# Shaping a helical minibinder against a PIN domain protein

The target is a PIN domain-containing protein from Streptosporangiales, and the sequence shown may be just one domain of it.

Target sequence: MGRGGHEGHEGDGGGAPPGTDGQGRRVMEGCVLDTGALIALERRGKQQYLTALLRELGREGEIIVSAGSLAEAWRGTPRQAALAMLLRRPSTQVVEITVPVAKAIGVFLGLRQDGDDLVDAHVVMLARRHHVPVITTDPSDLRALDPKLTVLQI

The site is a helical stretch from R44 to L57, together with loop residues R43 and T150 and a strand from V151 to Q153. The binder, a 73-residue miniprotein, faces it with its second and third helices.

Starting binder: QKISIDPDYEEVLKDLGKVLKALEKKAKKGELSKIATEFLKQKQKAYEYKKKNPSKTALYEIRAALRVLKKEL

Predicted complex (target, then binder):
């Protein structure tokens, strides 16, 4: 099992979790950070815990951020130094809300009647597309959009 | 500890319980920073839920918590 086609596979490094494709391999590679997780980086304890979670997920995993989440979280203050550093990491991908993405979000929301938060919808869609967990401070709204969503709480 | 559960879950959870207890004693003596104390309280609240609800994500959360908390011993 190669690393490039790993969406349905896991591997390396940690324990021997279920769903792993080989011994000593990371189980889940990468994550999506929602707005709450980005804001939480302003608190040193949350930053330390997020760093530990990222190490458990694997050093080579992508960190995926909706541009909508960034817009909700970013204020450009000195207290956001940790967020600024995270955004500069080569492994961090900020995903734009282009016209096709906006249309996909609209279709996604139209199939649901319990929320209209376009940013949360984009977060869920990114986690589904990339087959990665969402790291969040409060999973409740995300779970309302997708009860089966894999989340890690910080 | 079935399909999604690492066989080590009970062992790692037990280790977390021991570390939480040790750090609670240090916190009562005023030997933990405010940040470490707040983190300790958060993980103490989550501990009982993770005992009753094992999962793959809980395992990651426990291991990450241990990494942070053990630095405070």
């Amino acid at each position: 099992m190669g690393r490039g086609g790993h969406e349905g596979h896991e591997g390396d490094g940690g324990g021997a979790p279920p769903g792993t494709d080989g011994q000593g391999r990371r189980v889940m590679e990468g994550c999506v950070l929602d707005t709450g997780a980005l804001i939480a980086l302003e608190r040193r304890g949350k930053q330390q815990y997020l760093t530990a979670l990222l190490r458990e997920l694997g050093r080579e995993g992508e960190i995926i951020v909706s541009a909508g989440s960034l817009a909700e979280a970013w204020r450009g203050t000195p207290r956001q130094a940790a967020l600024a550093m995270l955004l500069r990491r080569p492994s961090t991908q900020v995903v734009e809300i282009t016209v096709p993405v906006a249309k996909a979000i609209g279709v996604f929301l139209g199939l649901r009647q319990d929320g209209d938060d376009l940013v949360d919808a984009h977060v869920v869609m990114l986690a589904r597309r990339h087959h990665v967990p969402v790291i969040t401070t409060d999973p409740s709204d995300l779970r309302a959009l997708d009860p089966k969503l894999t989340v890690l709480q910080i | 500890q079935k399909i999604s559960i690492d066989p080590d879950y009970e062992e790692v959870l037990k280790d977390l319980g021991k570390v939480l207890k040790a750090l609670e004693k240090k916190a009562k003596k005023g030997e933990l920073s405010k940040i470490a104390t707040e983190f300790l309280k958060q993980k103490q609240k989550a501990y009982e839920y993770k005992k009753k609800n094992p999962s793959k994500t809980a395992l990651y959360e426990i291991r990450a918590a241990l990494r942070v908390l053990k630095k405070e011993l």

All structures and effects on binding described here are computed, and none has been tested experimentally. Each mutant is made from the best design so far, called the reference, and is compared with it.

## The rim of the site

Could R63H, in the binder's helix 3, weaken the interaction with the target? Yes, it is predicted to weaken it greatly, and the reference stands. Histidine packs against target E56 as arginine does, and binder V68 even gains a contact with target Y49. The contacts do not explain the loss, though a long, positive side chain may suit the acidic neighbor better.

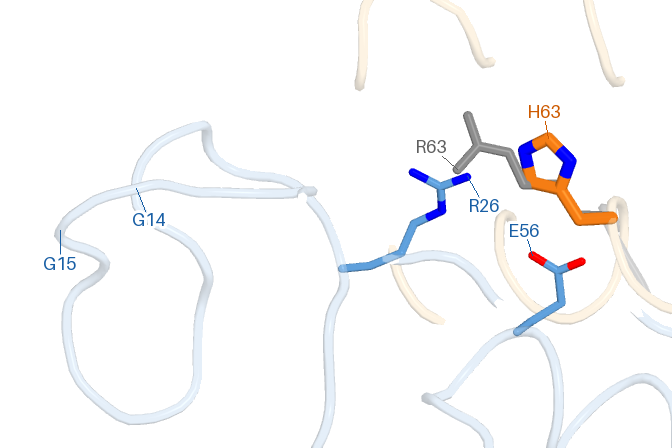
R63H near target E56 and R26, with the old side chain in gray, the new one in orange and target residues in blue. These views use one predicted model apiece and draw its polar contacts as dashes; the description keeps to bonds found in a majority of the models.

Suppose E38L is introduced in helix 2. What happens to binding? Predicted binding falls sharply, so the reference keeps E38. The glutamate forms a salt bridge with target R43, which leucine cannot do. The mutant cannot be placed on the target with confidence, so blaming the missing charge is only an inference.

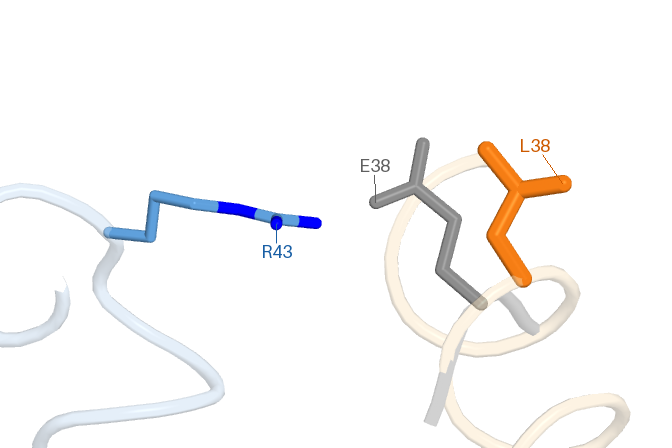
E38L beside target R43, with the mutant laid onto the earlier design's pose.

Is binding stronger or weaker with I35D, also in helix 2? Stronger, by prediction, and this mutant becomes the reference. Isoleucine rests against target R44, whereas aspartate only grazes target R43. As the binder shifts, its K43 gains a hydrogen bond to target Y49 and its V68 meets target Q48 and Y49, while its E61 loses a backbone hydrogen bond with Y49. An acid plausibly suits this arginine-rich edge, but the gain may also come from the new seating.

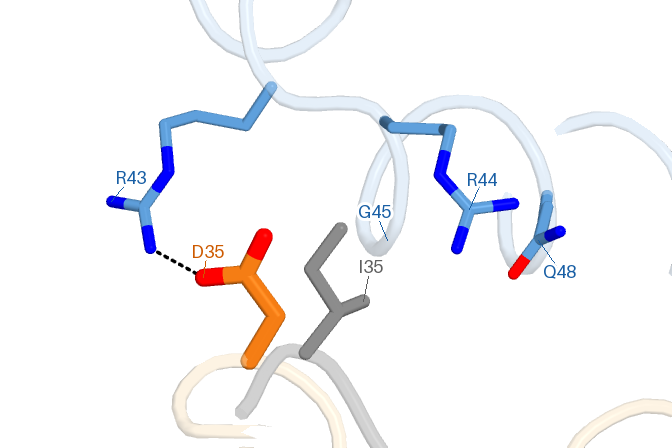
I35D near target R43, R44, G45 and Q48.

Could R67Y, in helix 3, weaken the interaction? Unlikely; modeled binding stays similar, and the reference is unchanged. Arginine packs on target A52 and R55 and forms a salt bridge with target E56, but also brings its positive charge close to R55. Tyrosine keeps only the A52 contact, and in a shifted pose binder R63 pairs with E56. Losing an attraction and a repulsion together may roughly even out.

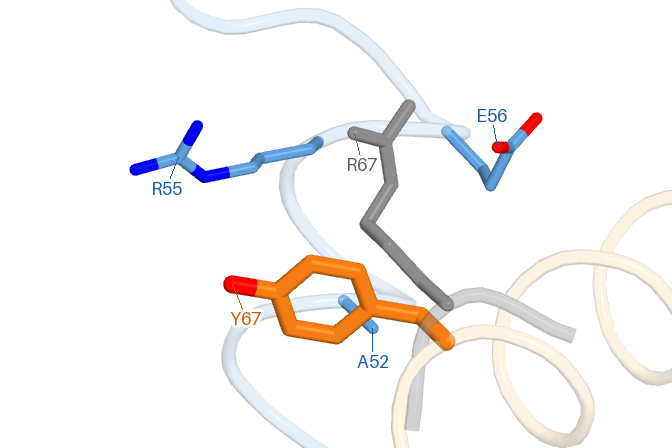
R67Y with target A52, R55 and E56.

## Around target Y49 and the strand

What happens if F39I is introduced in helix 2? Binding is expected to decrease, so F39 stays. Phenylalanine packs against target Y49, whereas isoleucine lies against target G45 in a shifted pose. Binder E61 regains its backbone hydrogen bond with Y49, but that apparently does not make up for losing a broad aromatic contact.

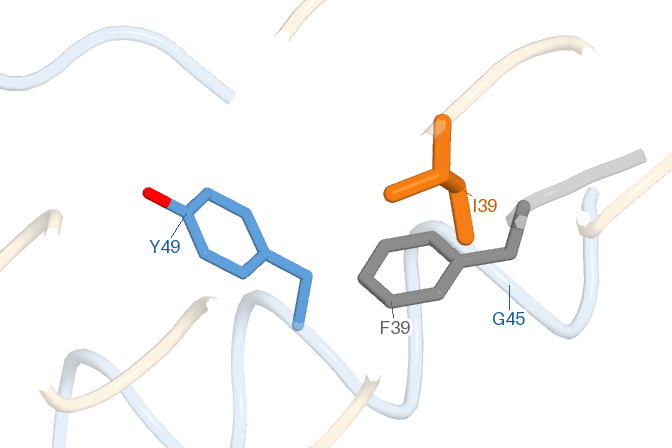
F39I with target G45 and Y49.

Which word fits binding with K56F in helix 3, stronger or weaker? Weaker, in the model, and the reference holds. Binder K56 forms a salt bridge with target E10 in the starting design, but in the reference it merely brushes target M28. Phenylalanine packs on target R26, the binder moves, and its E61 recovers the backbone bond with target Y49. These added contacts leave the decline unexplained.

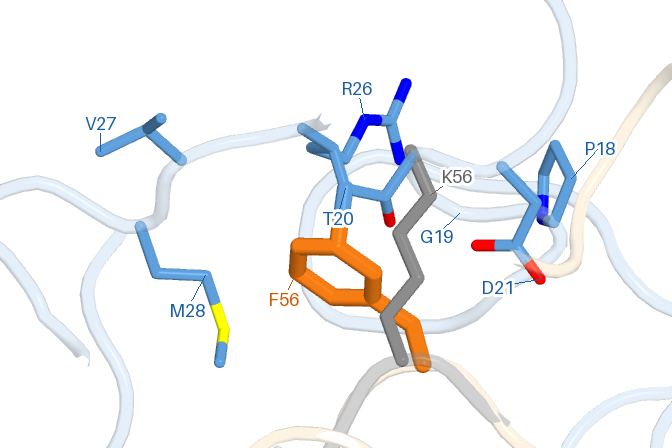
K56F near target R26, V27 and M28, with the old binder laid onto the new pose.

Could K43Y, in the binder's helix 2, weaken the interaction? Yes, the predicted loss is large, and lysine is retained. Both side chains pack against target Y49 and hydrogen-bond to it, and the mutant also restores binder E61's backbone bond with that residue. The contacts offer no clear cause. Perhaps lysine's charge or flexibility matters here in a way a rigid ring cannot match.

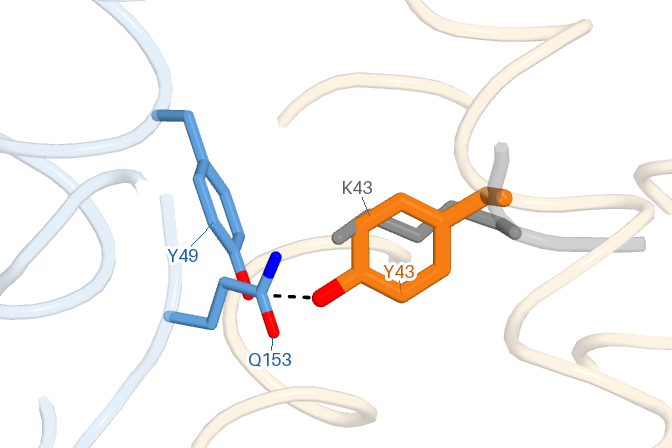
K43Y with target Y49 and Q153.

Suppose the binder carries K56Y. What happens to binding? Computed binding decreases, and the reference remains. In a shifted pose, tyrosine trades lysine's slight touch on target M28 for packing on target P17 and P18. These prolines lie in a glycine-rich, probably mobile segment. Both aromatic replacements find new partners without benefit, suggesting that this flank offers a ring little dependable support.

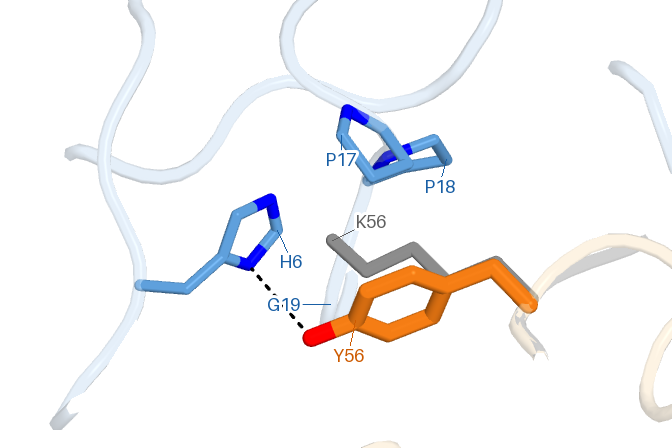
K56Y near target P17, P18 and G19, with the old binder laid onto the new pose.

Is binding stronger or weaker with F39V? Much weaker, by prediction, so the mutant is set aside. Valine gives up phenylalanine's packing on target Y49 and finds no lasting partner. The binder shifts, its K43 loses both packing and hydrogen bonding with Y49, and its V68 leaves target Q48, although E61's backbone bond returns. Together with F39I, this suggests that position 39 needs enough reach to meet the tyrosine.

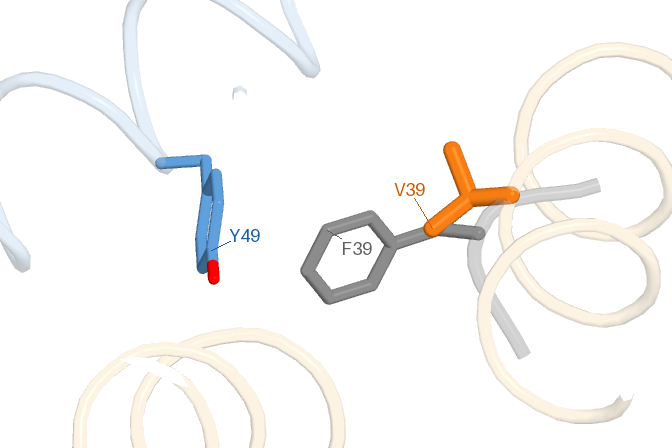
F39V beside target Y49.

Could E61V, in helix 3, weaken the interaction? Yes, it likely weakens it severely, and the reference keeps E61. Glutamate packs against target L152 and hydrogen-bonds to the backbone of target Q153. Valine has no polar tip for that bond and makes only glancing contact with target Y49, L53 and L152. The pose changes, and binder V68 loses target Q48. Glutamate appears to supply both the length and the hydrogen-bond acceptor that this strand favors.

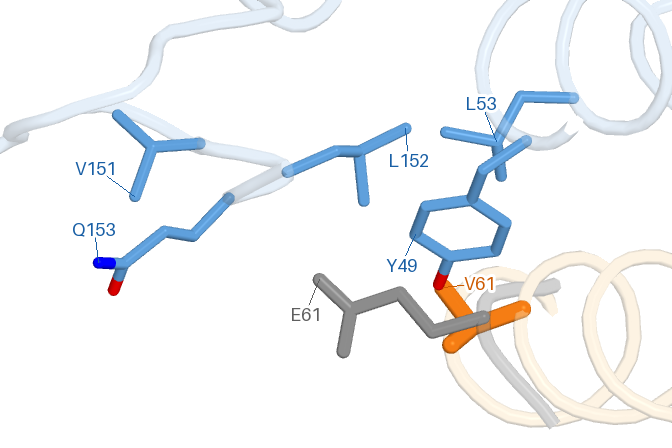
E61V with target Y49, L53, L152 and Q153.

What happens when Y60I is introduced next door? Predicted binding increases, and this mutant is the new reference, carrying I35D and Y60I. Tyrosine lies across target M28, E56 and L57, while isoleucine packs against target L152 as the binder resettles. A compact hydrophobic side chain may fit this leucine-lined surface better than a large ring with a polar tip, even though it touches fewer residues.

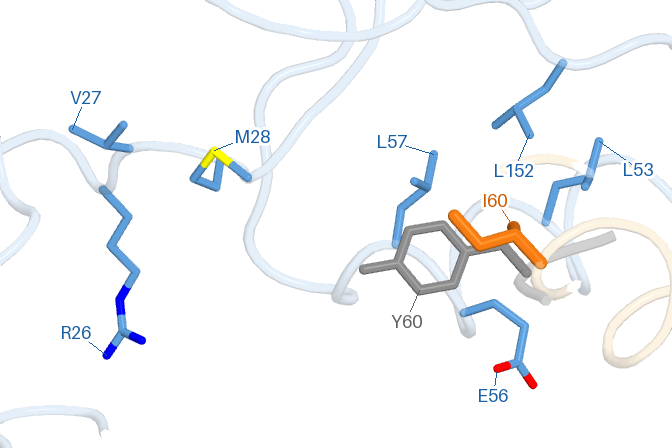
Y60I among target M28, L53, E56, L57 and L152.

## The basic patch and the face of helix 3

Does D35E make binding stronger or weaker? Neither; the prediction is about equal, so D35 stays. In the current reference, aspartate just skims target R44. The longer glutamate hydrogen-bonds to the backbone of target G45 in a shifted pose. The new bond brings no clear advantage, which suggests that either acid can serve here.

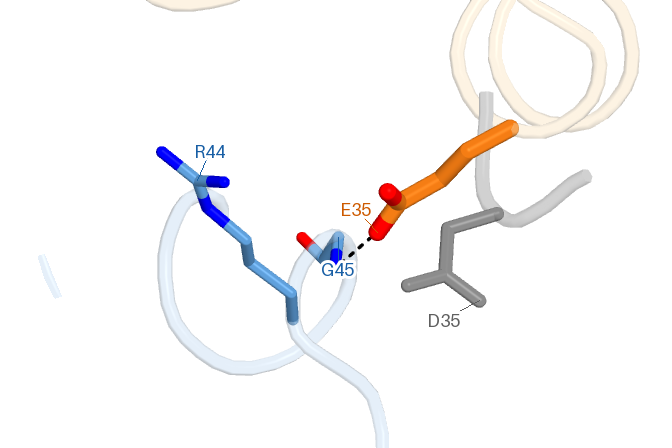
D35E near target R44 and G45.

Could E38P and A64N together weaken the interaction? Yes, a large loss is predicted, and neither is kept. In the reference, binder E38 pairs with target R43, and binder A64 nestles against target Y49, A52 and L53. The mutant yields no reliable pose. Proline could disrupt helix 2 as well as removing the salt bridge, and asparagine could crowd a snug, largely nonpolar spot under helix 3. Their effects cannot be separated.

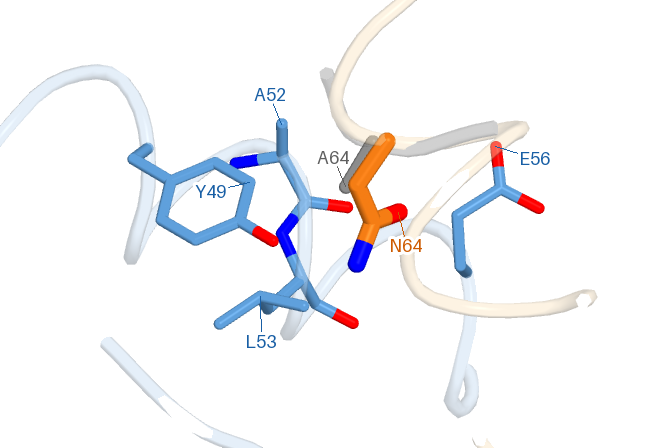
A64N near target Y49, A52 and L53, with the mutant laid onto the earlier design's pose.

Suppose E61L is introduced. What happens to binding? It decreases in the model, and the reference stands. Leucine keeps the L152 contact and the backbone bond with target Y49, both present in this reference, and adds packing on target L53. It cannot bond to the backbone of target Q153, however. As the binder shifts, its E38 loses target R43, its Q42 loses a hydrogen bond to target K46, and its I60 leaves target L152. Extra hydrophobic contact seems a poor substitute for glutamate's polar anchor.

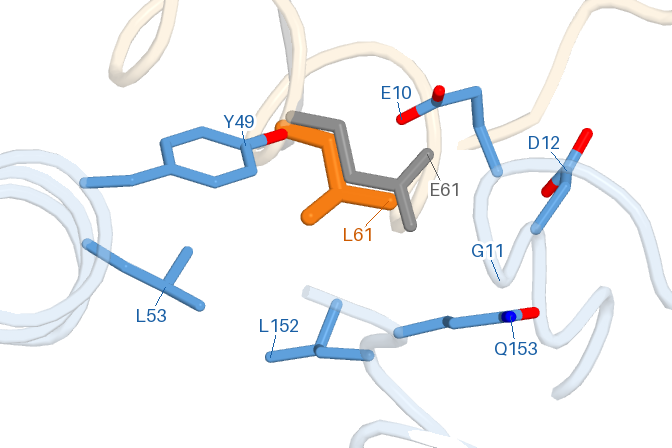
E61L with target Y49, L53, L152 and Q153, with the old binder laid onto the new pose.

Is binding stronger or weaker with A64G and R67Y combined? Weaker, as computed, so neither is carried forward. Glycine retains only faint contact with target Y49, A52 and E56, in place of alanine's packing on Y49, A52 and L53. Tyrosine keeps target A52 and hydrogen-bonds to target R55, but lacks arginine's salt bridge with E56. The pose shifts, bringing binder I60 against E56. Since R67Y alone is about neutral on an earlier reference, suspicion falls on glycine, which removes a methyl group and favors helices less. A64G is not tested alone, though.

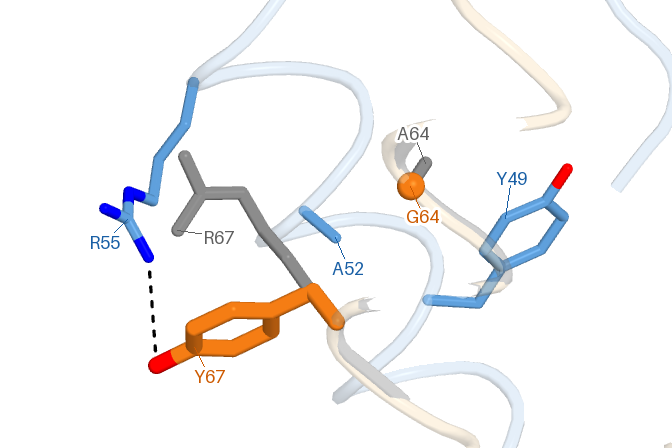
A64G and R67Y near target Y49, A52 and R55, with the old binder laid onto the new pose.

Could R67A weaken the interaction? Unlikely; predicted binding stays about level, and the reference keeps R67. Alanine hardly reaches target A52, and gives up both the salt bridge with target E56 and the packing and charge repulsion at target R55. With tyrosine and alanine each tolerated, arginine's many contacts seem to add little overall.

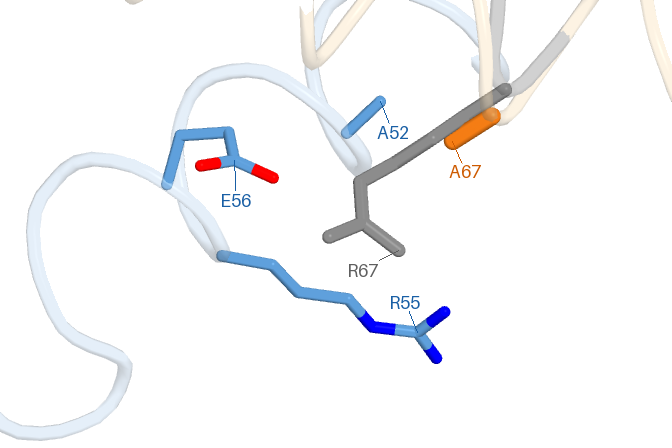
R67A with target A52, R55 and E56.

What happens if E61R is introduced? Binding is expected to drop steeply, so glutamate stays. Arginine still packs on target L152 and hydrogen-bonds to the backbone of target Q153, but the backbone bond with target Y49 disappears. In the shifted pose, binder E38 and Q42 also lose their bonds to target R43 and K46. Arginine donates hydrogen bonds where glutamate accepts them, so reaching the strand may require a seating that costs contacts elsewhere.

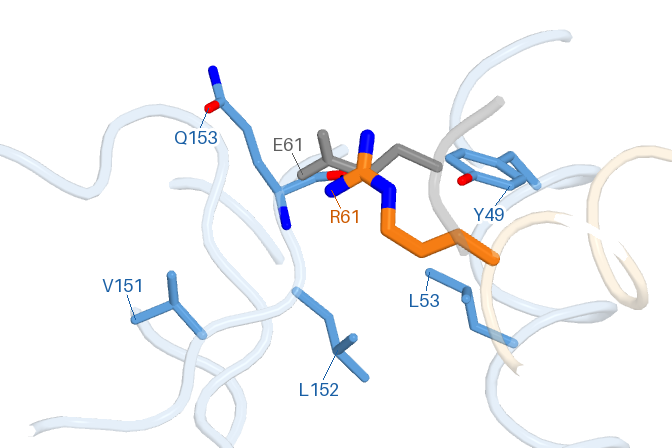
E61R with target Y49, L53, L152 and Q153.

Is binding stronger or weaker with E38L and Q42E together in helix 2? Stronger, by prediction, and both join the reference. Leucine packs against target R43 in place of E38's salt bridge. Meanwhile E42 turns glutamine's hydrogen bond with target K46 into salt bridges with both R43 and K46. The binder shifts, and its D35 gains a hydrogen bond to the backbone of target G45. E38L alone fares badly in the starting design, so it may be acceptable once another acid serves R43. The reference has also changed since then, and neither replacement can take sole credit.

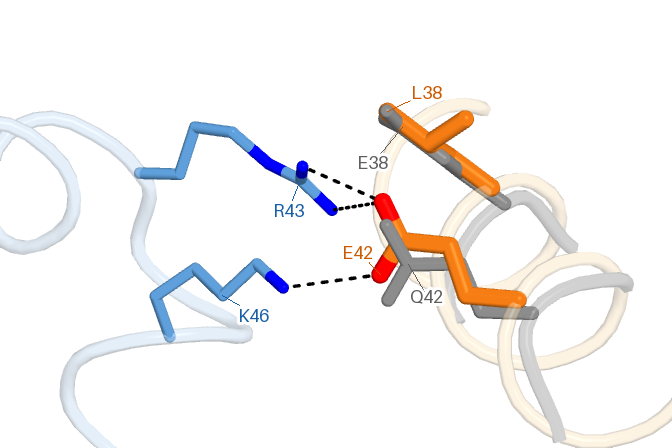
E38L and Q42E with target R43 and K46.

Could E42G weaken the interaction? Yes, it likely does, and E42 is retained. Glycine loses the salt bridges with target R43 and K46 and makes no stable contact of its own. Binder L38 also leaves R43, and binder D35 loses its bond to target G45. Glutamate therefore seems to hold this group of contacts together, although glycine may also loosen the helix.

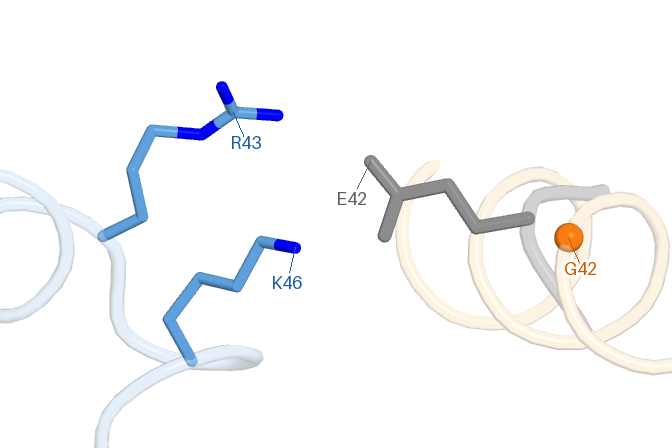
E42G with target R43 and K46.

## The assembled interface

The best design carries I35D, E38L, Q42E and Y60I. It is predicted to bind far better than the starting design, and its interface is modeled with confidence.

Final binder: QKISIDPDYEEVLKDLGKVLKALEKKAKKGELSKDATLFLKEKQKAYEYKKKNPSKTALIEIRAALRVLKKEL

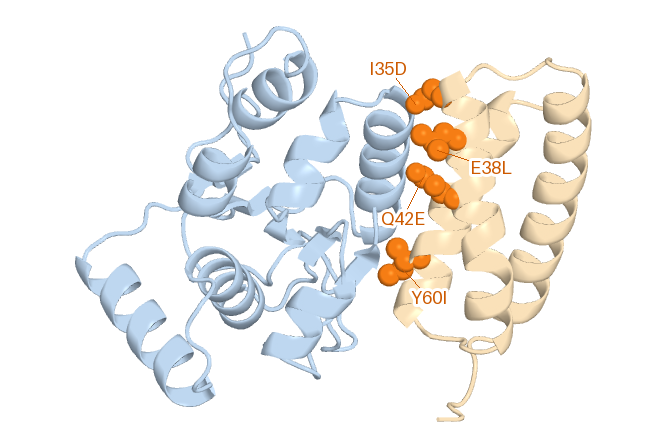
The final complex, with the target in pale blue, the binder in pale orange and the side chains that differ from the start as orange spheres.

On helix 2, the predictions favor acids facing the target's basic patch. Binder E42 pairs with target R43 and K46, while binder D35 pairs with R43 and bonds to the backbone of target G45. Glutamate does about as well at 35. Leucine at 38 is favored only in a design that also has E42. Target Y49 is best met by binder F39 and K43, with V68 alongside from helix 3.

On helix 3, the predictions favor a compact hydrophobic residue at 60, where isoleucine packs on target L57 and L152. They favor glutamate at 61, which lies on target L152 and bonds to the backbone of target Q153. Alanine at 64 fits against target Y49, A52 and L53, though the evidence for keeping it comes from paired replacements. Arginine is preferred to histidine at 63, beside target E56, while position 67 is tolerant.

The changes to avoid, according to these models, are smaller branched side chains at binder position 39, tyrosine at 43, aromatic rings at 56, and valine, leucine or arginine at 61. Above all, the predictions favor keeping an acid paired with the target's basic patch while the binder stays seated on both Y49 and the strand.